Sequence variants of a nanobody against an activator of Hsp90 ATPase homolog 1-like protein

The target is the activator of Hsp90 ATPase homolog 1-like protein from Paraburkholderia.

Target sequence: MEMTYASCTVGVTAGVADGNLVASVRIYWPSNEDAAMQTYEFEVPGNFLDEKEAIVFGTEWAKEWIDEHCV

Starting nanobody, numbered sequentially rather than by an antibody scheme: EVQLVESGGGLVQAGGSLRLSCAASGFTFSSYSMGWYRQAPGKQRVVVATINSRGRALYPDSVKGRFTISRDNAKNTVYLQMNSLKPEDTAVYYCAKTDSWNPDDDHWGQGTQVTVSS

Computed backbone of the complex, before any changes:
């Protein structure tokens, strides 16, 4: 799943890590000066019961991260 | 040494409420995200609630509106208020310290049992 939030691009995927369902978050935004894109990749702490829950929660988690770090 | 000690679990009837506490030590509590997680027998440890260092909380839909996470940075304590409890909420509940920049530094408590009977 990809979307735009606060001028950042957010991608969230549900996956399996060590046999557990996880949410993987990719956040990137363009650099102002060189058109270089800064990318951050995270695994959301904890596991999820199903893919829909992983995507929904992971998306909100990413927005919270952006609000704290991409002022 | 990071220590996280959960308390407040127990047996409660469906529709009831419980409040869990997590006493934290060994790190700068106010600088980290904290969370509550639960694991039912034979299942994965799943997220229940997270709260960032500024107090913003997130919940999966399965508990949204019923559970509330909060933190008291002066007491180095995280809480989980659980209302309208259901039998499917039965699990061991774990407190965790998490770091969005370095997830390998996650630490987990010993867990507290919550049992919801019908």
């Amino acid at each position: 799943m990809e979307m735009t939030y606060a001028s950042c691009t957010v991608g969230v995927t549900a996956g399996v890590a060590d046999g557990n369902l996880v949410a993987s978050v990719r956040i990137y935004w363009p650099s102002n000066e060189d058109a270089a894109m800064q990318t951050y990749e995270f695994e959301v702490p904890g596991n999820f019961l199903d893919e829909k829950e992983a995507i929904v929660f992971g998306t909100e988690w990413a927005k919270e991260w952006i609000d704290e770090h991409c002022v | 040494e990071v220590q996280l000690v959960e308390s407040g679990g127990g047996l409660v009837q469906a529709g009831g409420s419980l409040r869990l506490s997590c006493a934290a030590s060994g790190f700068t509590f106010s600088s980290y995200s904290m969370g509550w997680y639960r694991q039912a027998p034979g299942k994965q440890r799943v997220v229940v609630a997270t709260i960032n260092s500024r107090g913003r909380a997130l919940y999966p839909d399965s508990v949204k509106g019923r559970f509330t996470i909060s933190r008291d940075n002066a007491k180095n304590t995280v809480y989980l208020q659980m209302n309208s409890l259901k039998p499917e909420d039965t699990a061991v509940y774990y407190c965790a310290k998490t770091d969005s920049w370095n997830p390998d530094d996650d630490h987990w408590g010993q867990g507290t049992q919550v049992t919801v009977s019908s």

All structures and binding changes described here are computational predictions, not experimental observations.

Step 1. The Y59R/T98V variant is built from the starting design and is predicted to be the weaker binder. Before the change, binder Y59 in CDR2 only grazes target F57, while T98 in CDR3 rests against the target loop residue P45. The variant cannot be placed reliably on the target, so its contacts are unknown and neither mutation can be singled out. The starting design remains the running best.

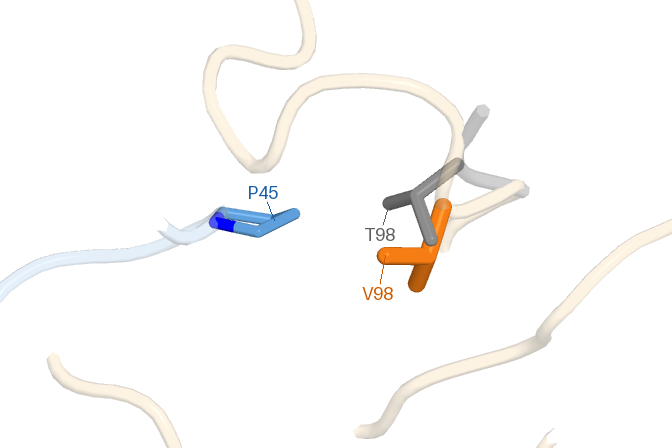
T98V beside target P45, overlaid on the earlier design's pose, with the old side chain gray, the new one orange and target residues blue. Here and below, any dashes link polar atoms that lie close in one sampled model; the description keeps to bonds found in a majority of the models.

Step 2. L58I, in CDR2, leaves the predicted strength of the interaction about where it was. Leucine and isoleucine both lie against F57, E60, W61 and E64 on a target helix. The two are equal in size and similarly hydrophobic, which suggests that this surface tolerates a shift in branching. L58 is retained.

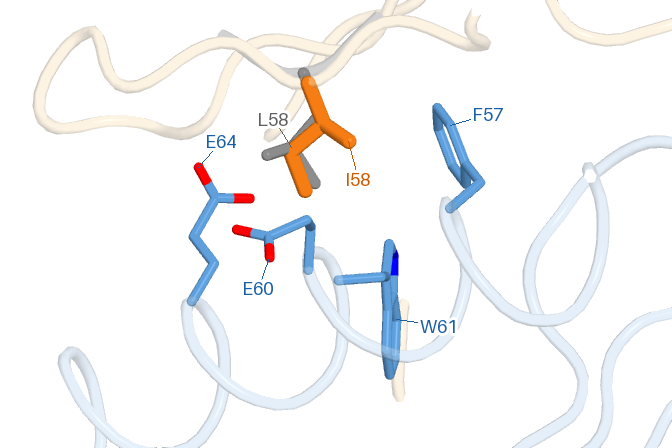
L58I with target F57, E60, W61 and E64.

Step 3. The complex bearing L58N/Y59W is predicted to be looser than that of the running best. The binder exchanges the leucine that covers target F57 and W61 for a polar amide, and enlarges the neighboring CDR2 residue, which scarcely reaches F57. No dependable structure emerges. Lost hydrophobic contact is a plausible cause, although this pair alone cannot establish it, and both mutations are dropped.

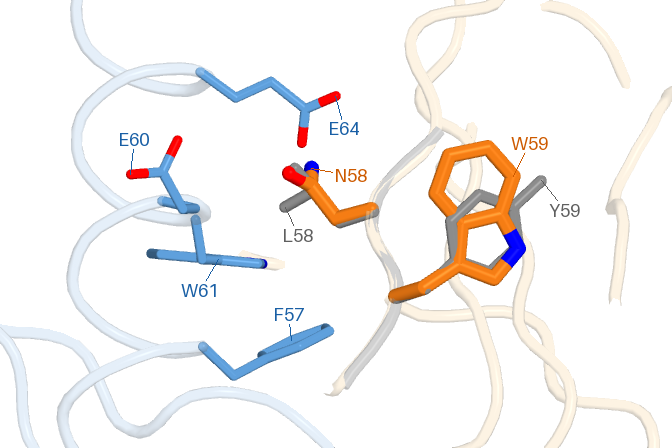
L58N/Y59W overlaid on the earlier design's pose, with target F57, E60, W61 and E64.

Step 4. Carrying R56K/D106I, the binder is improved in predicted binding. In CDR2, K56 keeps the arginine's contact with target E64 but gives up its salt bridge to D67. In CDR3, I106 settles against target P45, which the aspartate only brushed. A nonpolar side chain should suit the proline ring better than a carboxylate does, but the gain belongs to the pair, and both mutations enter the running best.

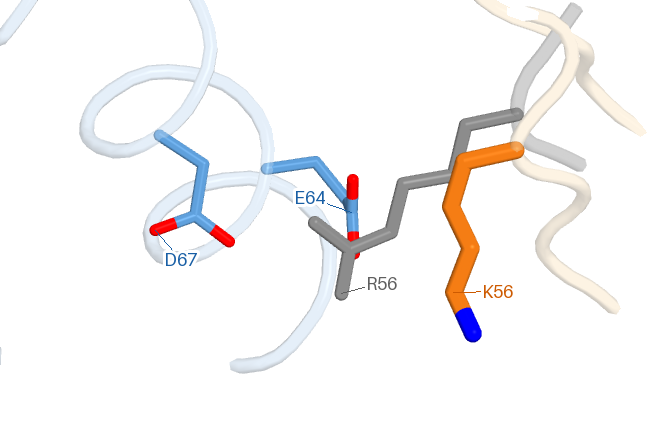
R56K with target E64 and D67.

Step 5. Predicted binding with T50V/P103W worsens sharply. In the running best, T50 of CDR2 lightly touches target F57, and P103 of CDR3 nestles among target F42, P45 and W61. Tryptophan may be too bulky for that space, and valine removes a hydroxyl, but the variant's placement is too uncertain to test either idea. Neither mutation is kept.

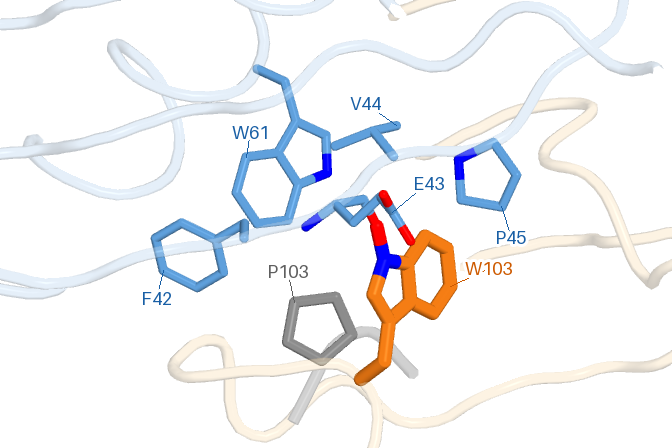
P103W with target F42, E43, V44, P45 and W61.

Step 6. Benchmarked against the running best, the P103E variant ranks far lower in computed binding and is set aside. It yields no reliable binding geometry, but here the loss traces to a single position. Glutamate would bring a charge among the nonpolar target residues F42, P45 and W61, and removing proline may also relax a useful CDR3 conformation.

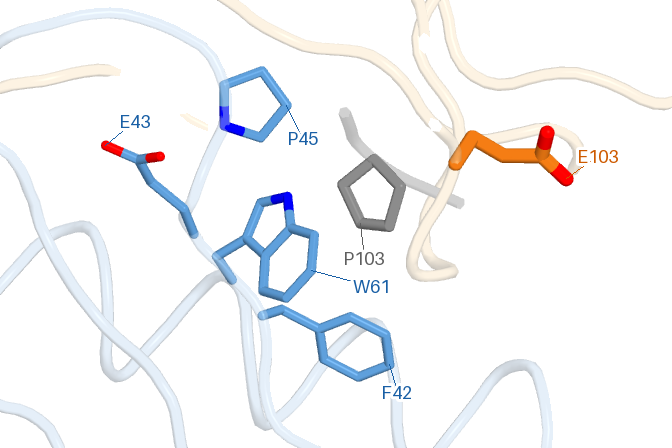
P103E overlaid on the earlier design's pose, with target F42, E43, P45 and W61.

Step 7. Made from the running best, the R54I/S100D variant is the weaker binder in the prediction. In CDR2, R54 skims target E64 and D67, whereas I54 skims E68. In CDR3, D100 preserves the serine's hydrogen bonds to target W65 and H69 and leans on H69, but places its negative charge near E68. That repulsion may contribute, even though another, between binder D104 and target E43, disappears. The pair is discarded with its effects unseparated.

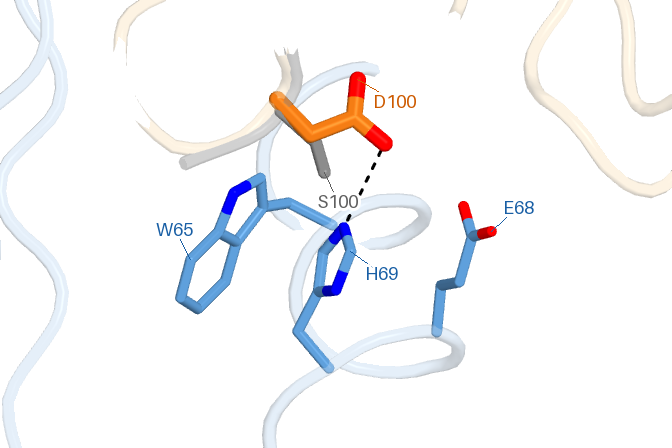
S100D with target W65, E68 and H69.

Step 8. S33N/T50V greatly weakens the modelled interaction with the target. Binder S33, in CDR1, has no persistent target contact, and T50 only just reaches target F57. These sparse contacts do not explain so large a loss, and the variant has no trustworthy structure to consult. The running best is unchanged.

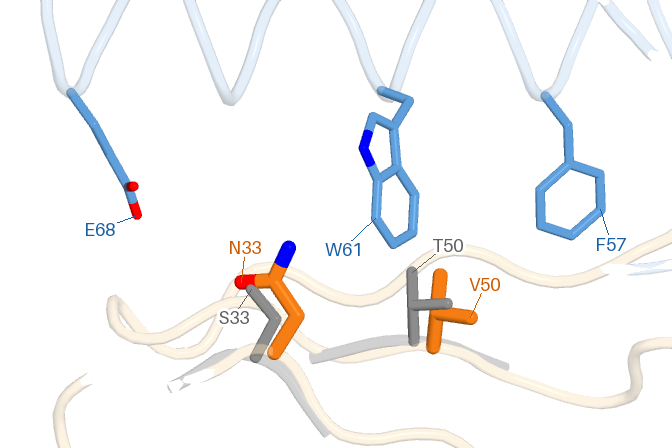
S33N/T50V with target F57, W61 and E68.

Step 9. The complex formed with the T98W binder is expected to be tighter than with the running best. Like threonine, this CDR3 tryptophan lies against target P45, and binder framework residue Y37 now forms a hydrogen bond to the P45 backbone. Aromatic rings pair well with proline, so the broad indole face may cover this loop more effectively. W98 is carried forward.

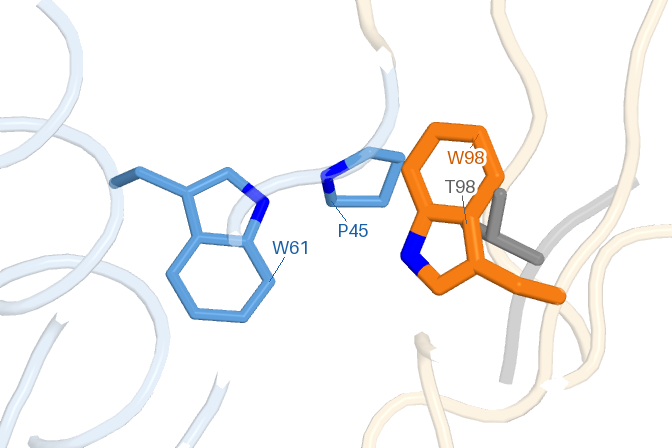
T98W with target P45 and W61.

Step 10. With T50Y, the binder is severely impaired in predicted binding. The threonine sits against target F57, whereas the tyrosine meets W61 instead. Framework contacts also rearrange: binder Q44 trades its hydrogen bond to the target L21 backbone for one to N20, and binder V46 leaves target F48. The large ring appears to displace the binder in a way that new contacts do not repay, and T50 stays.

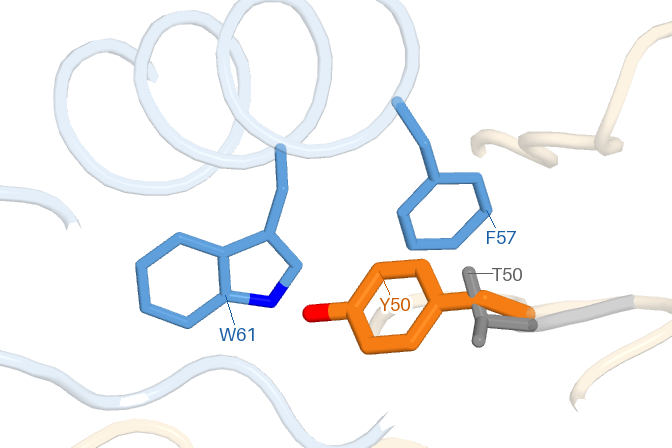
T50Y with target F57 and W61.

Step 11. Computed binding with N52R/D104R falls steeply. In CDR2, N52 has only glancing contact with target E64 and E68, while R52 lies along W61 and E64, hydrogen bonds to the W61 backbone and forms a salt bridge with E68. In CDR3, R104 removes the like-charge pairing with target E43. These changes look favorable and do not account for the result. Neither arginine is adopted.

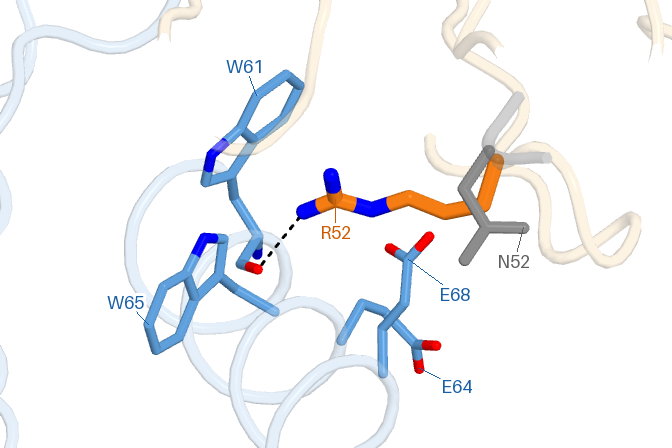
N52R with target W61, E64, W65 and E68.

Step 12. Set against the running best, the Y59I variant ranks about equally for predicted binding. Isoleucine, like tyrosine, is at the very edge of target F57, and an added hydrogen bond from binder S62 to target E53 brings no evident benefit. Position 59 seems to contribute little, and the tyrosine remains.

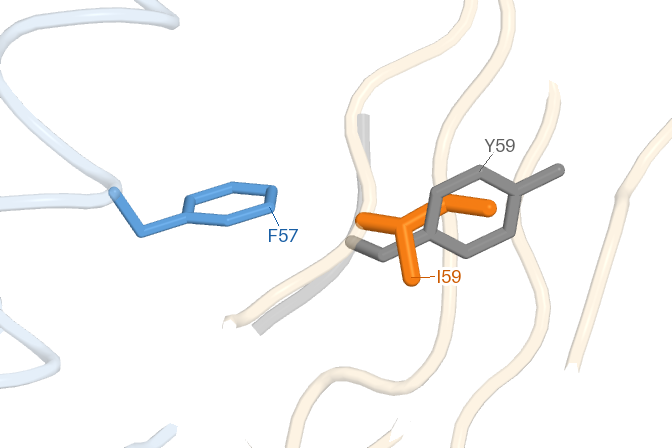
Y59I with target F57.

Step 13. The N52S variant, derived from the running best, is predicted to be the stronger binder. Where asparagine hardly engaged target E64 and E68, serine sits against E64 and hydrogen bonds to it. Nearby, binder R54 gains a salt bridge to target E64 and contact with D67. The smaller polar side chain probably lets CDR2 fit more closely to this acidic stretch of helix. S52 joins the running best.

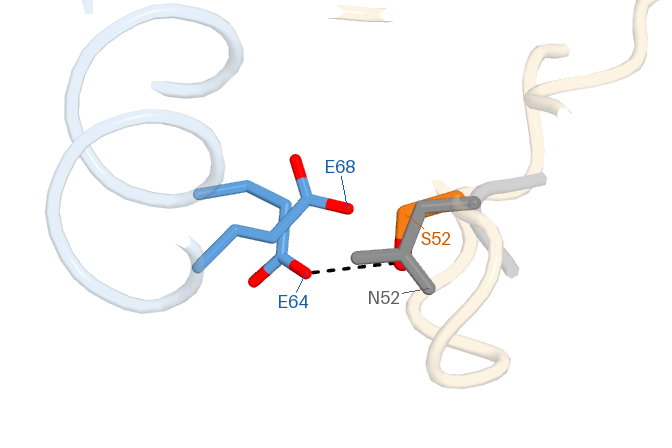
N52S with target E64 and E68.

Step 14. The predicted effect of P103L is a much weaker interaction. Leucine contacts target F42, P45 and W61, just as proline does. However, binder Q44 loses its hydrogen bond to the target L21 backbone and binder V46 loses target F48, while binder S53 gains a backbone hydrogen bond to target E68. Hydrophobicity alone thus seems insufficient, and proline's compactness or rigidity is probably what matters. P103 is kept.

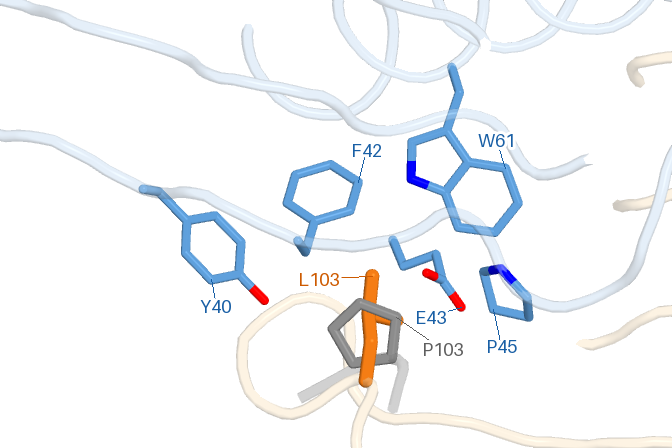
P103L with target Y40, F42, E43, P45 and W61.

Step 15. The complex bearing W98L is modelled as far looser than that of the running best. Leucine still meets target P45 and also reaches W61, but the backbone-to-backbone hydrogen bond between binder R45 and target N47 gives way to a different bond, and binder Q44 loses its hold on target L21 and N47. The indole may help seat the framework against the target in a way that an aliphatic side chain cannot. W98 stays in place.

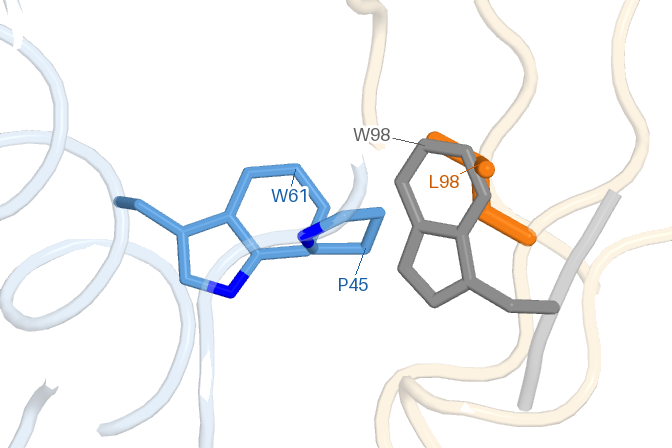
W98L with target P45 and W61.

Step 16. Carrying Y59E, the binder is essentially unchanged in predicted binding. Glutamate is as marginal to target F57 as tyrosine was, and new hydrogen bonds between binder S62 and target E53 again make no clear difference. Tolerance of both a charged and an aliphatic residue supports a peripheral role for position 59. The mutation is not taken up.

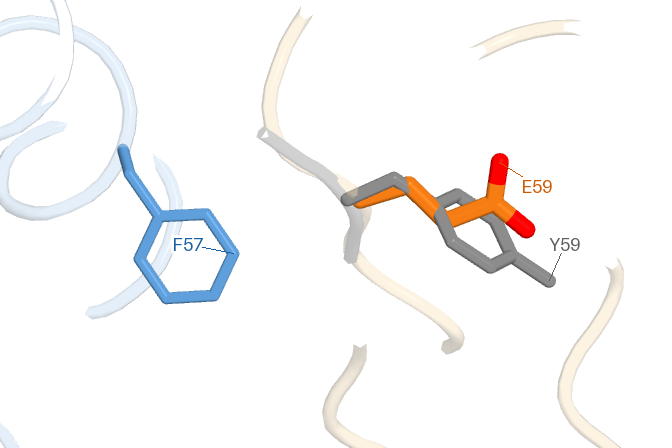
Y59E with target F57.

Step 17. Modelled binding with L58N worsens greatly. The binder's leucine covers target F57, E60 and W61, and with asparagine no credible arrangement of the complex is obtained. This isolates a mutation that was paired in step 3. Because isoleucine is tolerated and the similarly sized amide is not, the aromatic patch appears to need a nonpolar partner. L58 is retained.

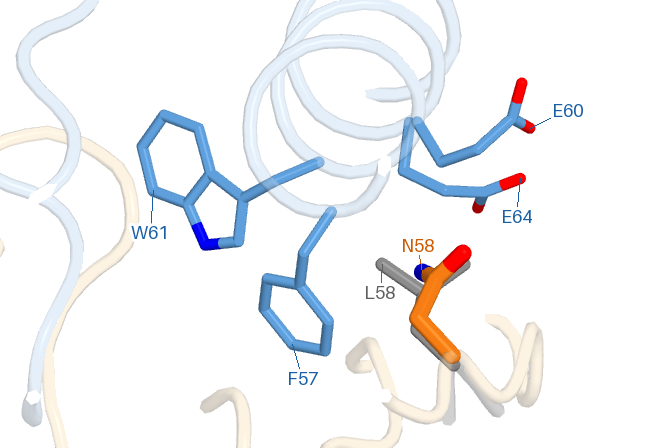
L58N with target F57, E60, W61 and E64.

Step 18. Compared with the running best, the R54Y/I106D variant ranks much lower for predicted binding. It removes the arginine that forms a salt bridge with target E64 and lies along D67 and E68, and it restores aspartate where isoleucine met target P45. Either change could be costly, but the variant cannot be positioned with confidence and their shares are unknown. Both are rejected.

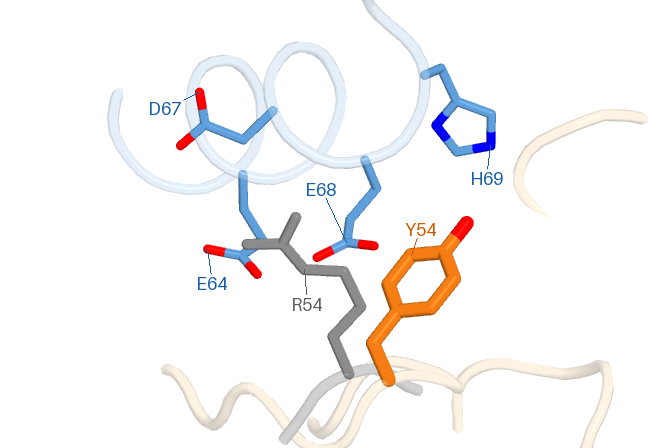
R54Y with target E64, D67, E68 and H69.

Step 19. Built from the running best, the K56D variant is expected to bind more weakly. Aspartate still contacts target E64, as lysine did, but now sets one negative charge beside another, and the salt bridge from binder R54 to E64 is lost. Repulsion from the acidic helix is the likely explanation, and K56 is kept.

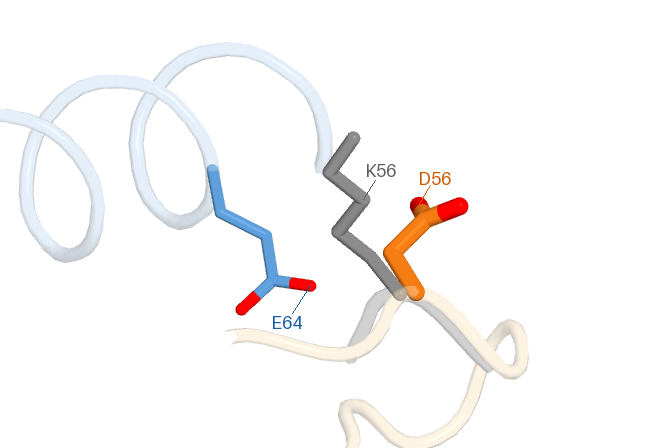
K56D with target E64.

The best design overall is that of step 13, which carries N52S/R56K/T98W/D106I. It ranks far above the starting design in predicted binding, and its interface is modelled with moderate confidence.

Final sequence: EVQLVESGGGLVQAGGSLRLSCAASGFTFSSYSMGWYRQAPGKQRVVVATISSRGKALYPDSVKGRFTISRDNAKNTVYLQMNSLKPEDTAVYYCAKWDSWNPDDIHWGQGTQVTVSS

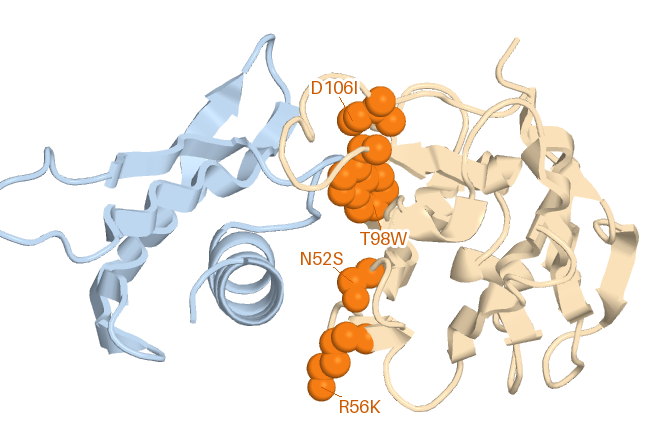
The whole final complex, with the target pale blue, the binder pale orange and the side chains that differ from the start as orange spheres.

The predictions favor a binder that covers the target's nonpolar surface, formed by F42, P45, F57 and W61, with side chains of the appropriate shape. Binder position 58 calls for a hydrophobic residue, either leucine or isoleucine. Position 103 favors proline over both glutamate and leucine, position 98 favors tryptophan over threonine and leucine, and position 50 favors the small threonine over tyrosine. Isoleucine at 106 also appears to suit target P45, although it is never tested alone.

Along the acidic helix face of target E64, D67 and E68, the predictions favor a small hydrogen-bonding residue at binder position 52 and lysine over aspartate at 56, with R54 supplying a salt bridge. The rest of the modelled interface includes binder S100 and W101 against target W65 and H69, and binder framework residues Y37 and Q44 to V47 along the target loop from P45 to L49. Several of the large predicted losses coincide with disturbance of these framework contacts, whereas binder position 59 accepts quite different side chains.

The changes to avoid, by these predictions, are polar or charged replacements at binder positions 58 and 103, extra bulk at 50 and 103, and negative charge facing the acidic helix. Added contacts do not by themselves signal an improvement, particularly when they come at the expense of the framework's fit to the target.